Interviewer: The site centres on a glycine, a gap among larger side chains on a helix of the glutaredoxin domain-containing protein from Oedothorax gibbosus.

The target is: MEGISPEGMDEQQLDMYWRGASVELINKHRVLVFGKSTCPYCIRVKDLFKKLGVEFFAYEFDQEGDDGLRMKKAMHQYTGKTSVPQVFIKGKHIGGCDDTMSAHDKGEIQKLLQNGCS

The starting minibinder is: SREIERALLEAGDQLEEAMRSGDEQAAEFIVSYFYYLVGRSRNRRLSRRVLRRMMRAMSPRSARELRRRLEQIEAMLEAAEAAAQ

The two are predicted to dock like this:
């Protein structure tokens, strides 16, 4: 990756870097799932998006080593939540598994994906 | 690079709005995102322009940490410019 890397950063710079990286992921993907690859609730959420035919990105904290620890800290700072999954759709924080299923049952996910914010 | 440049400009707009609305948490994450984008952008001139916009949007009441973070980004841009000489 071009530009400045996290190698050589002090703790304050790393904090800014990983907060920024989390915003980039949230903005870059129509659907972002912060999760762990072995978590049943995370799998349920991913299966929902597969069933809907919706492209999503899953950031698997358990597969990223120390980077995953830093990204999870950034997710906690952003959402106030430490649990997984945490779902974002077009930059909007939906919540965890129950929140995502509830939003789906109410037709809110389909509305967000078809019309953006309208 | 065009995508990063749009993101830089949008971050400037977003910070100005966050400062007008007094949303300090949003401002904190926008400045962190700007830090991230500056590290990836090759367009130092645009980055400095957006930085100046952000600095002008800071009020005397702004959190001291936000101002310090923008000053750190400014130093990073100056160091990158010096290294390119």
């Amino acid at each position: 990756m071009e530009g400045i890397s996290p190698e050589g950063m002090d703790e304050q710079q790393l904090d800014m870097y990983w907060r920024g990286a989390s915003v980039e992921l949230i903005n870059k993907h129509r659907v972002l799932v912060f999760g762990k690859s072995t978590c049943p609730y995370c799998i349920r959420v991913k299966d929902l998006f597969k069933k809907l035919g919706v492209e999503f990105f899953a950031y698997e904290f358990d597969q990223e080593g120390d980077d995953g620890l830093r990204m999870k800290k950034a997710m906690h700072q952003y959402t106030g939540k430490t649990s997984v999954p945490q779902v974002f759709i077009k930059g909007k924080h939906i919540g965890g598994c129950d929140d995502t299923m509830s939003a789906h049952d109410k037709g809110e996910i389909q509305k967000l994906l078809q019309n953006g914010c309208s | 690079s065009r995508e990063i440049e749009r993101a830089l400009l949008e971050a400037g707009d977003q910070l100005e709005e966050a400062m007008r609305s007094g949303d300090e948490q949003a401002a904190e994450f926008i400045v962190s995102y700007f830090y991230y984008l500056v590290g990836r952008s090759r367009n130092r001139r645009l980055s400095r322009r957006v930085l100046r916009r952000m600095m002008r949007a800071m009020s005397p009441r702004s959190a001291r940490e936000l101002r310090r973070r923008l000053e750190q980004i400014e130093a990073m841009l100056e160091a990158a410019e010096a290294a390119a000489q």

Designer: Every structure here, like every gain, loss or tie, is computed rather than measured. All swaps are in the binder, and each step is compared with the reference, the best design so far.

Interviewer: Do tyrosine 36 to tryptophan, arginine 42 to methionine and glutamate 65 to glutamine make a poorer binder?

Designer: Yes, predicted binding is poorer. Trp36 keeps the target's Tyr17, Gly20, Ala21 and Glu24, position 42 stays out of contact, and 65 stops grazing target Gln12. No single swap can be blamed.

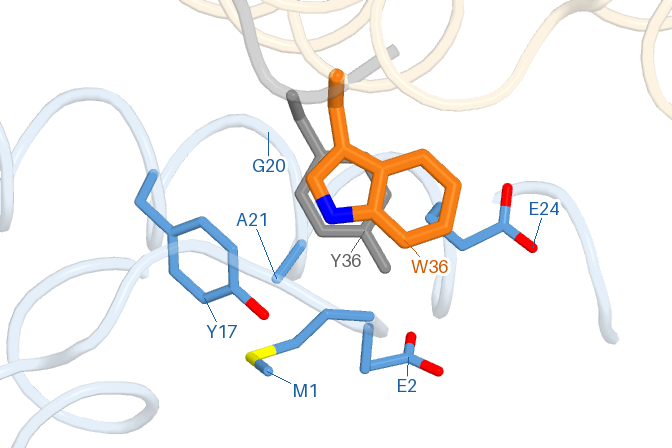
Tyrosine 36 to tryptophan near target Tyr17 and Glu24, with the old side chain gray, the new orange and the target blue. Here and below, any dashes link polar atoms that lie close in one sampled model; the description keeps to bonds found in a majority of the models.

Interviewer: Claim: arginine 42 to isoleucine improves binding. Agree?

Designer: Disagree; predictions are about equal. Neither loop residue holds a target contact, though binder Gln25 gains a hydrogen bond to target Tyr78's backbone.

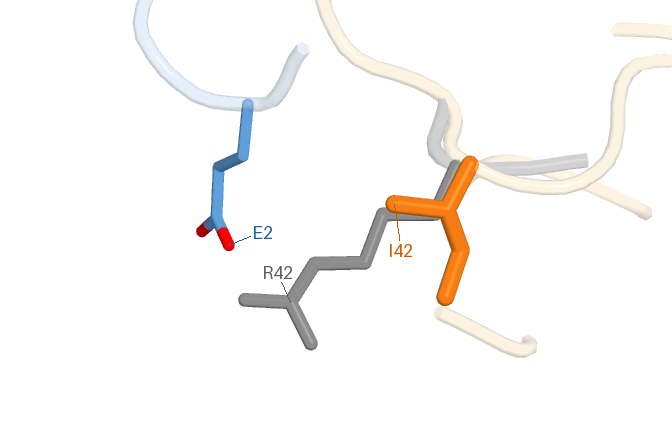
Arginine 42 to isoleucine near target Glu2.

Interviewer: Does tyrosine 35 to asparagine favour or disfavour binding?

Designer: It strongly disfavours predicted binding. The ring lies against target Met9, Met16 and Tyr17; without it, no reliable complex emerges. Asparagine is probably too short and polar for that greasy patch.

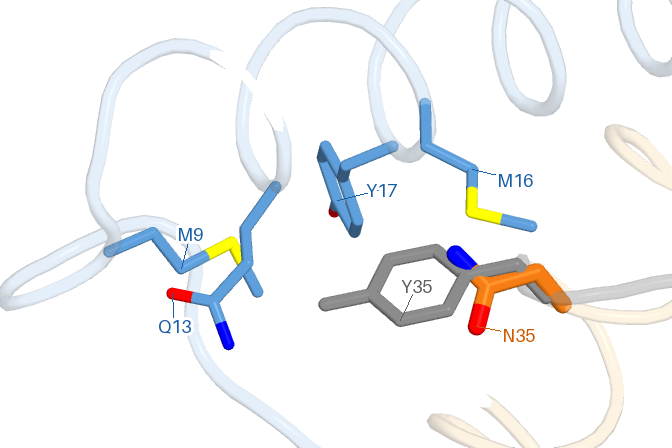
Tyrosine 35 to asparagine near target Met9, Met16 and Tyr17.

Interviewer: Is binding poorer with serine 32 to tyrosine, tyrosine 33 to isoleucine and methionine 76 to leucine?

Designer: Yes, far poorer in prediction, with placement uncertain. Originally Ser32 meets target Met16 and Arg19, Tyr33 hydrogen-bonds to target Glu24, and Met76 grazes target Ile4. Crowding at 32 is one possible cause.

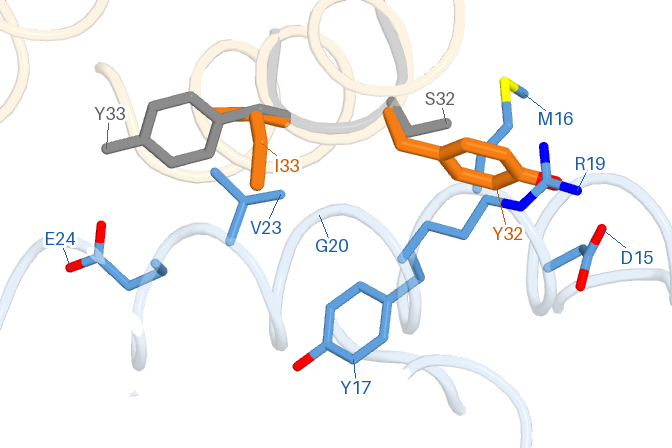
Serine 32 to tyrosine and tyrosine 33 to isoleucine, overlaid on the earlier pose near target Arg19 and Glu24.

Interviewer: Claim: methionine 58 to alanine makes a better binder.

Designer: Agree, it is predicted to bind better and becomes the reference. Neither loop residue steadily touches the target, so contacts don't explain the gain.

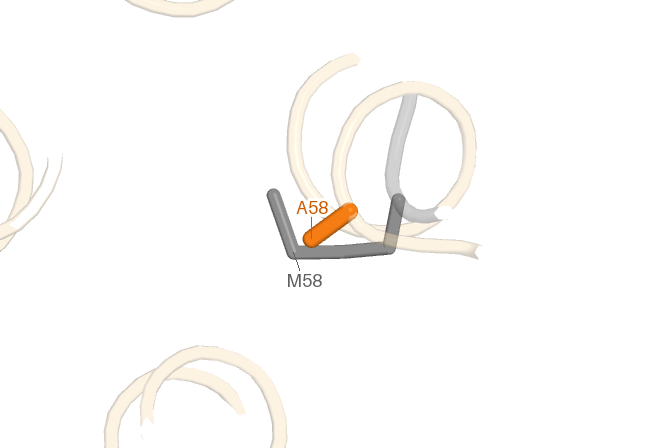
Methionine 58 to alanine, with no target residue nearby.

Interviewer: Comment on glutamine 25 to methionine, glutamate 28 to asparagine, tyrosine 33 to glutamine and arginine 69 to leucine.

Designer: They heavily disfavour modelled binding, leaving no dependable arrangement. In the reference, Gln25 bonds to the backbone of target Gln77 and Tyr78, Glu28 salt-bridges target Arg19, Tyr33 covers target Val23, and Arg69 meets target Met16. Any of these could matter.

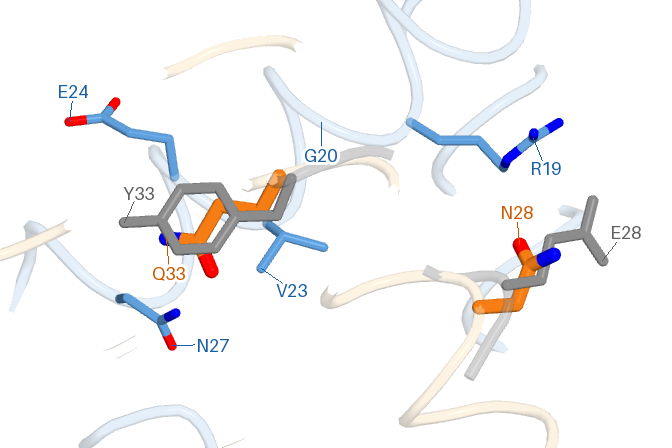
Tyrosine 33 to glutamine and glutamate 28 to asparagine near target Arg19 and Val23.

Interviewer: Do glutamine 25 to asparagine, tyrosines 35 and 36 to phenylalanine, and proline 60 to glycine weaken binding?

Designer: No, computed binding improves, and all four carry forward. Both rings keep their partners, and Phe35 adds target Gln13, suggesting the hydroxyls are dispensable. Position 25 trades its hydrogen bonds for light contact, while 60 stays off the interface. The credit belongs to the set.

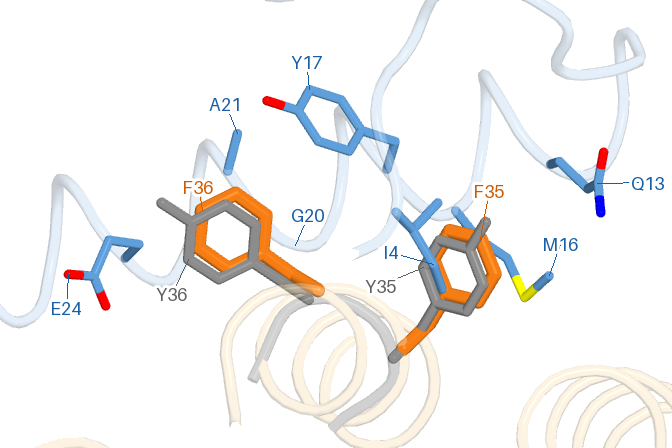
Tyrosines 35 and 36 to phenylalanine near target Met16, Tyr17 and Gly20.

Interviewer: Claim: serine 32 to glycine strengthens binding.

Designer: Disagree; the prediction worsens. Serine's hydrogen bond to target Arg19 goes, and glycine only brushes target Met16 and Gly20. Binder Phe29 gains target Ala74, but binder Tyr33 loses target Gly20 and its bond to target Glu24.

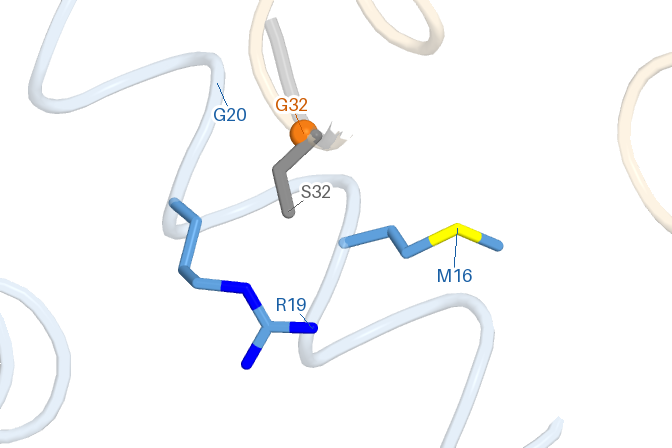
Serine 32 to glycine near target Met16, Arg19 and Gly20.

Interviewer: Comment on serine 32 to glycine together with isoleucine 30 to alanine and leucine 51 to glutamine.

Designer: The trio favours predicted binding and gives the new reference. Gly32 again loses serine's bond, while binder Phe29 gains target Ala74 and binder Tyr33 bonds to target Asn27. Positions 30 and 51 have no steady target contact. Since glycine alone fares worse, one or both may alter how the binder's helices settle.

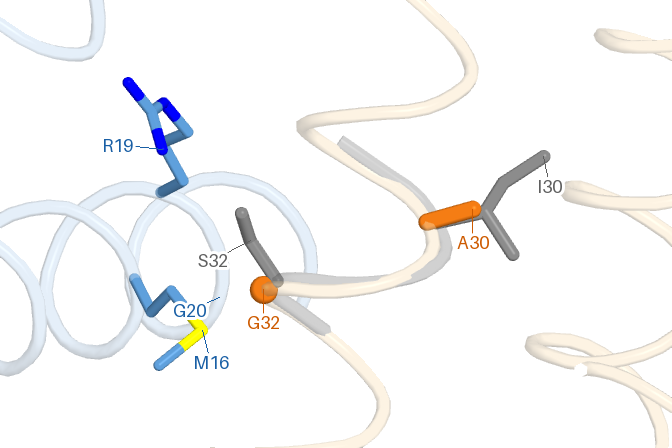
Serine 32 to glycine and isoleucine 30 to alanine, with target Met16, Arg19 and Gly20.

Interviewer: Is binding poorer with glutamate 10 to tyrosine, asparagine 25 to histidine and phenylalanine 35 to leucine?

Designer: Yes, much poorer as modelled. Position 10 still grazes target Asn27, 25 shifts its bonding from target Gln77 to Tyr78, and 35 loses target Gln13. Contacts with target Ala74 and Asn27 elsewhere also go, as does binder Gly39's backbone bond to target Ile4, suggesting the helix shifts.

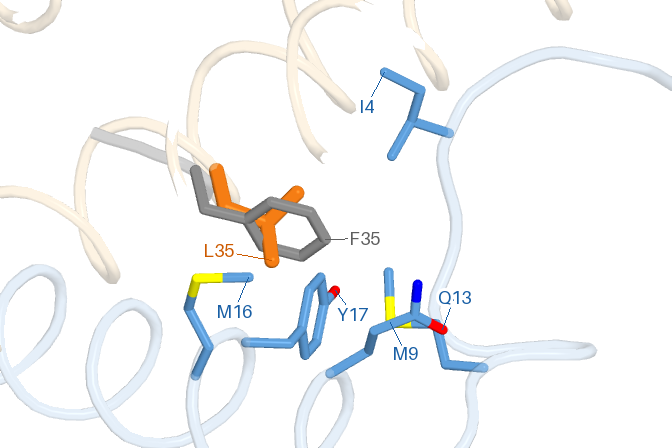
Phenylalanine 35 to leucine near target Met9, Gln13 and Met16.

Interviewer: Claim: phenylalanine 36 to tyrosine binds better.

Designer: Disagree; expected binding is about equal, so phenylalanine stays. The ring keeps the same partners, although binder Gly39 loses its bond to target Ile4.

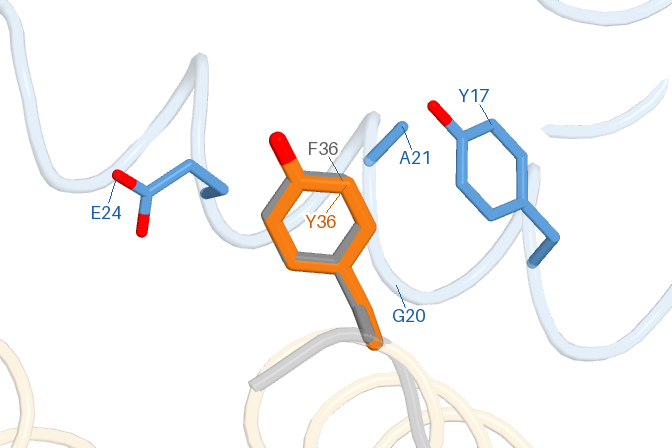
Phenylalanine 36 to tyrosine near target Gly20 and Ala21.

Interviewer: Does arginine 69 to glutamine favour or disfavour binding?

Designer: Neither, by prediction. Contact with target Met16 survives, and the lost hydrogen bond to target Gln12 seems to matter little.

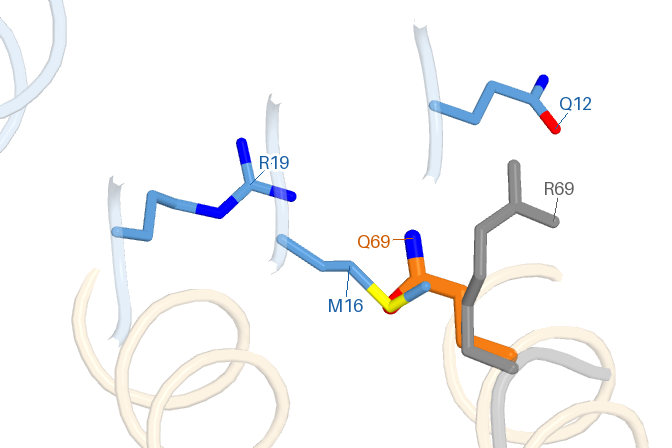
Arginine 69 to glutamine near target Gln12 and Met16.

Interviewer: Do glycine 32 to alanine, phenylalanine 35 to histidine, phenylalanine 36 to tyrosine and arginine 69 to leucine make a poorer binder?

Designer: Yes, computed binding falls. Ala32 rests on target Arg19, Tyr36 keeps its partners, and Leu69 loses target Gln12. His35 retains only target Met16, so its more polar ring is a plausible culprit, though not an isolated one.

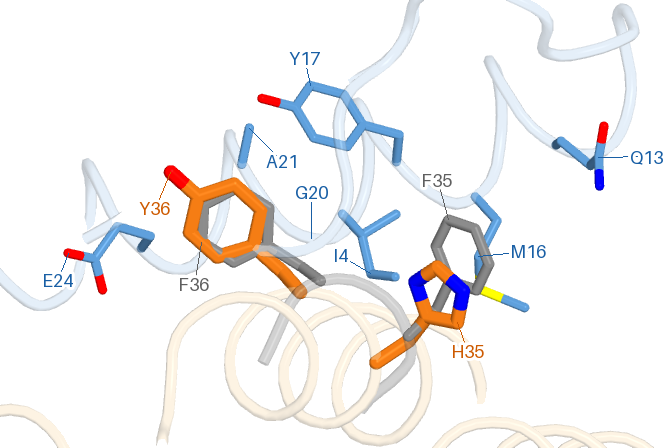
Phenylalanine 36 to tyrosine and phenylalanine 35 to histidine near target Met16 and Tyr17.

Interviewer: Claim: phenylalanine 29 to threonine, valine 31 to proline, glycine 32 to threonine and phenylalanine 36 to histidine improve binding.

Designer: Disagree; the prediction is far worse, with no trustworthy docking. Phe29 normally spans target Arg19, Val23, Ala74, Gln77 and Tyr78, and Phe36 covers target Gly20. Both are replaced, and at the lightly touching positions, proline may disrupt the helix and threonine may crowd it.

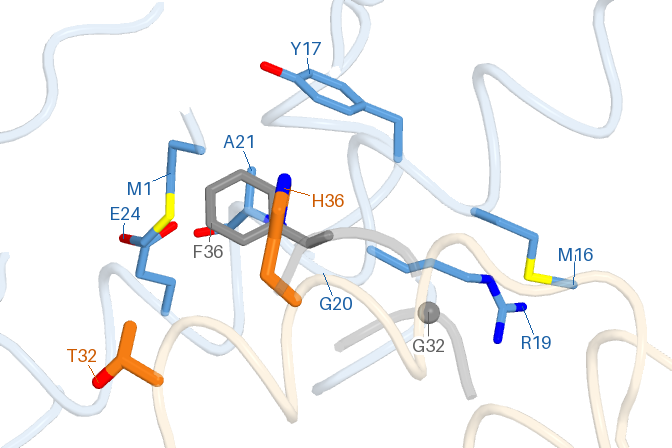
Phenylalanine 36 to histidine and glycine 32 to threonine near target Arg19 and Gly20.

Interviewer: Does glutamate 10 to aspartate help or hinder?

Designer: It is predicted to do neither. The shorter acid gives up only a glancing contact with target Asn27.

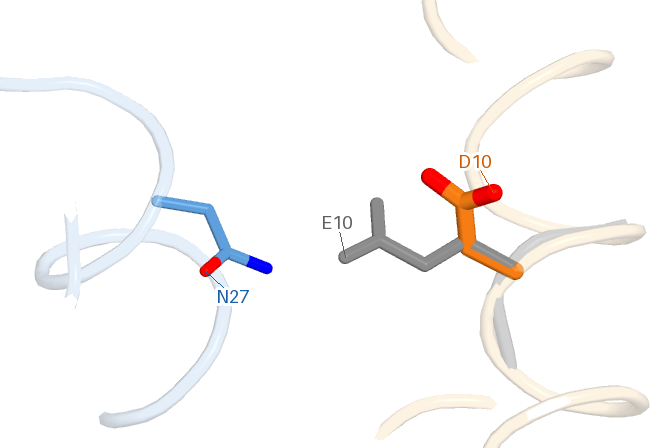
Glutamate 10 to aspartate near target Asn27.

Interviewer: Is the tyrosine 33 to arginine variant a poorer binder?

Designer: No, it is modelled as equivalent, and tyrosine stays. Arginine still lies against target Val23 and Glu24, exchanging the bond to target Asn27 for a salt bridge with that glutamate, which binder Leu37 now touches too. These changes may balance.

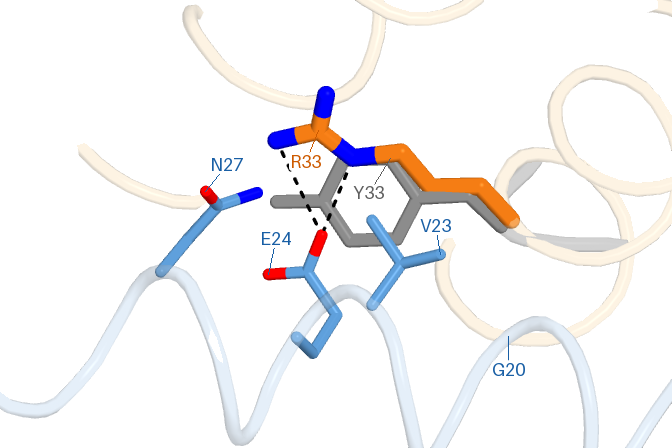
Tyrosine 33 to arginine near target Val23, Glu24 and Asn27.

Interviewer: Claim: tyrosine 33 to phenylalanine, phenylalanine 35 to tyrosine and phenylalanine 36 to lysine make a better binder.

Designer: Disagree; predicted binding drops sharply, and the binder's position becomes uncertain. Phe33 lacks the hydroxyl for bonding to target Asn27, while Tyr35 restores a ring that fits the starting design. Lysine is the likeliest cause, replacing a flat ring over target Gly20 and Ala21 with a flexible, charged chain.

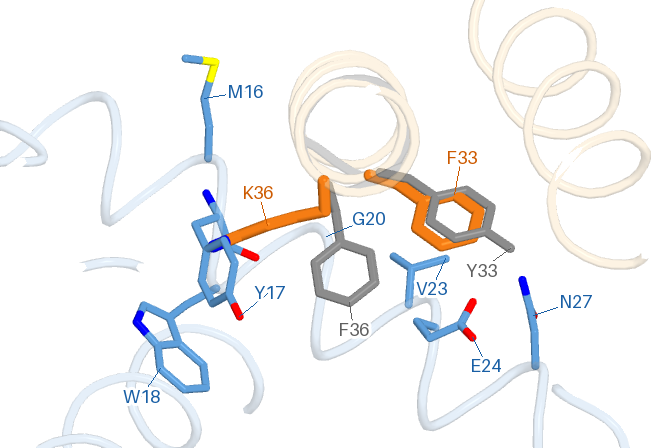
Tyrosine 33 to phenylalanine and phenylalanine 36 to lysine, overlaid on the earlier pose near target Gly20 and Glu24.

Interviewer: Which design is best overall?

Designer: The one carrying Asn25, Ala30, Gly32, Phe35, Phe36, Gln51, Ala58 and Gly60. It is predicted to bind far better than the start, with a confidently modelled interface.

Its sequence is: SREIERALLEAGDQLEEAMRSGDENAAEFAVGYFFFLVGRSRNRRLSRRVQRRMMRAASGRSARELRRRLEQIEAMLEAAEAAAQ

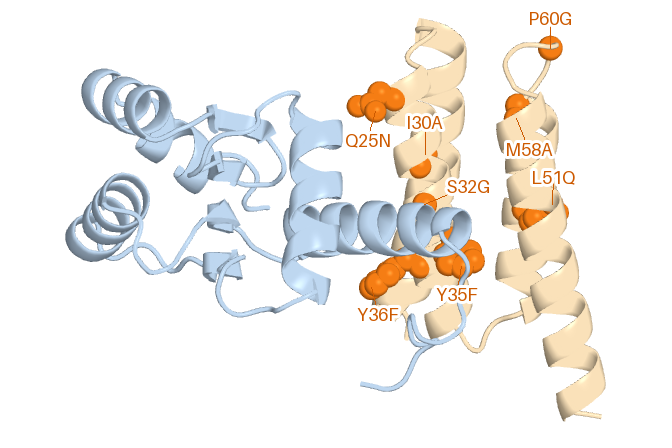
The final complex, with the target pale blue, the binder pale orange and changed side chains as orange spheres.

Interviewer: What does this target want from a binder?

Designer: The predictions favour a helix bearing aromatic rings: Phe29 against target Val23 and Tyr78, Phe35 against target Met9, Met16 and Tyr17, and phenylalanine or tyrosine at 36 over target Gly20. They favour a small residue at binder position 32, with glycine succeeding only alongside its companion swaps, and accept tyrosine or arginine at 33, each combining packing with a polar bond.

At the edges, binder Asn25 and Glu28 bond to target Gln77, while binder positions 10 and 69 tolerate the single swaps tried. The predictions argue against asparagine at 35. Less certainly, because those swaps come in groups, they also discourage leucine or histidine there, bulk at 32, proline within the helix, and losing the hydrophobic rings at 29 or 36.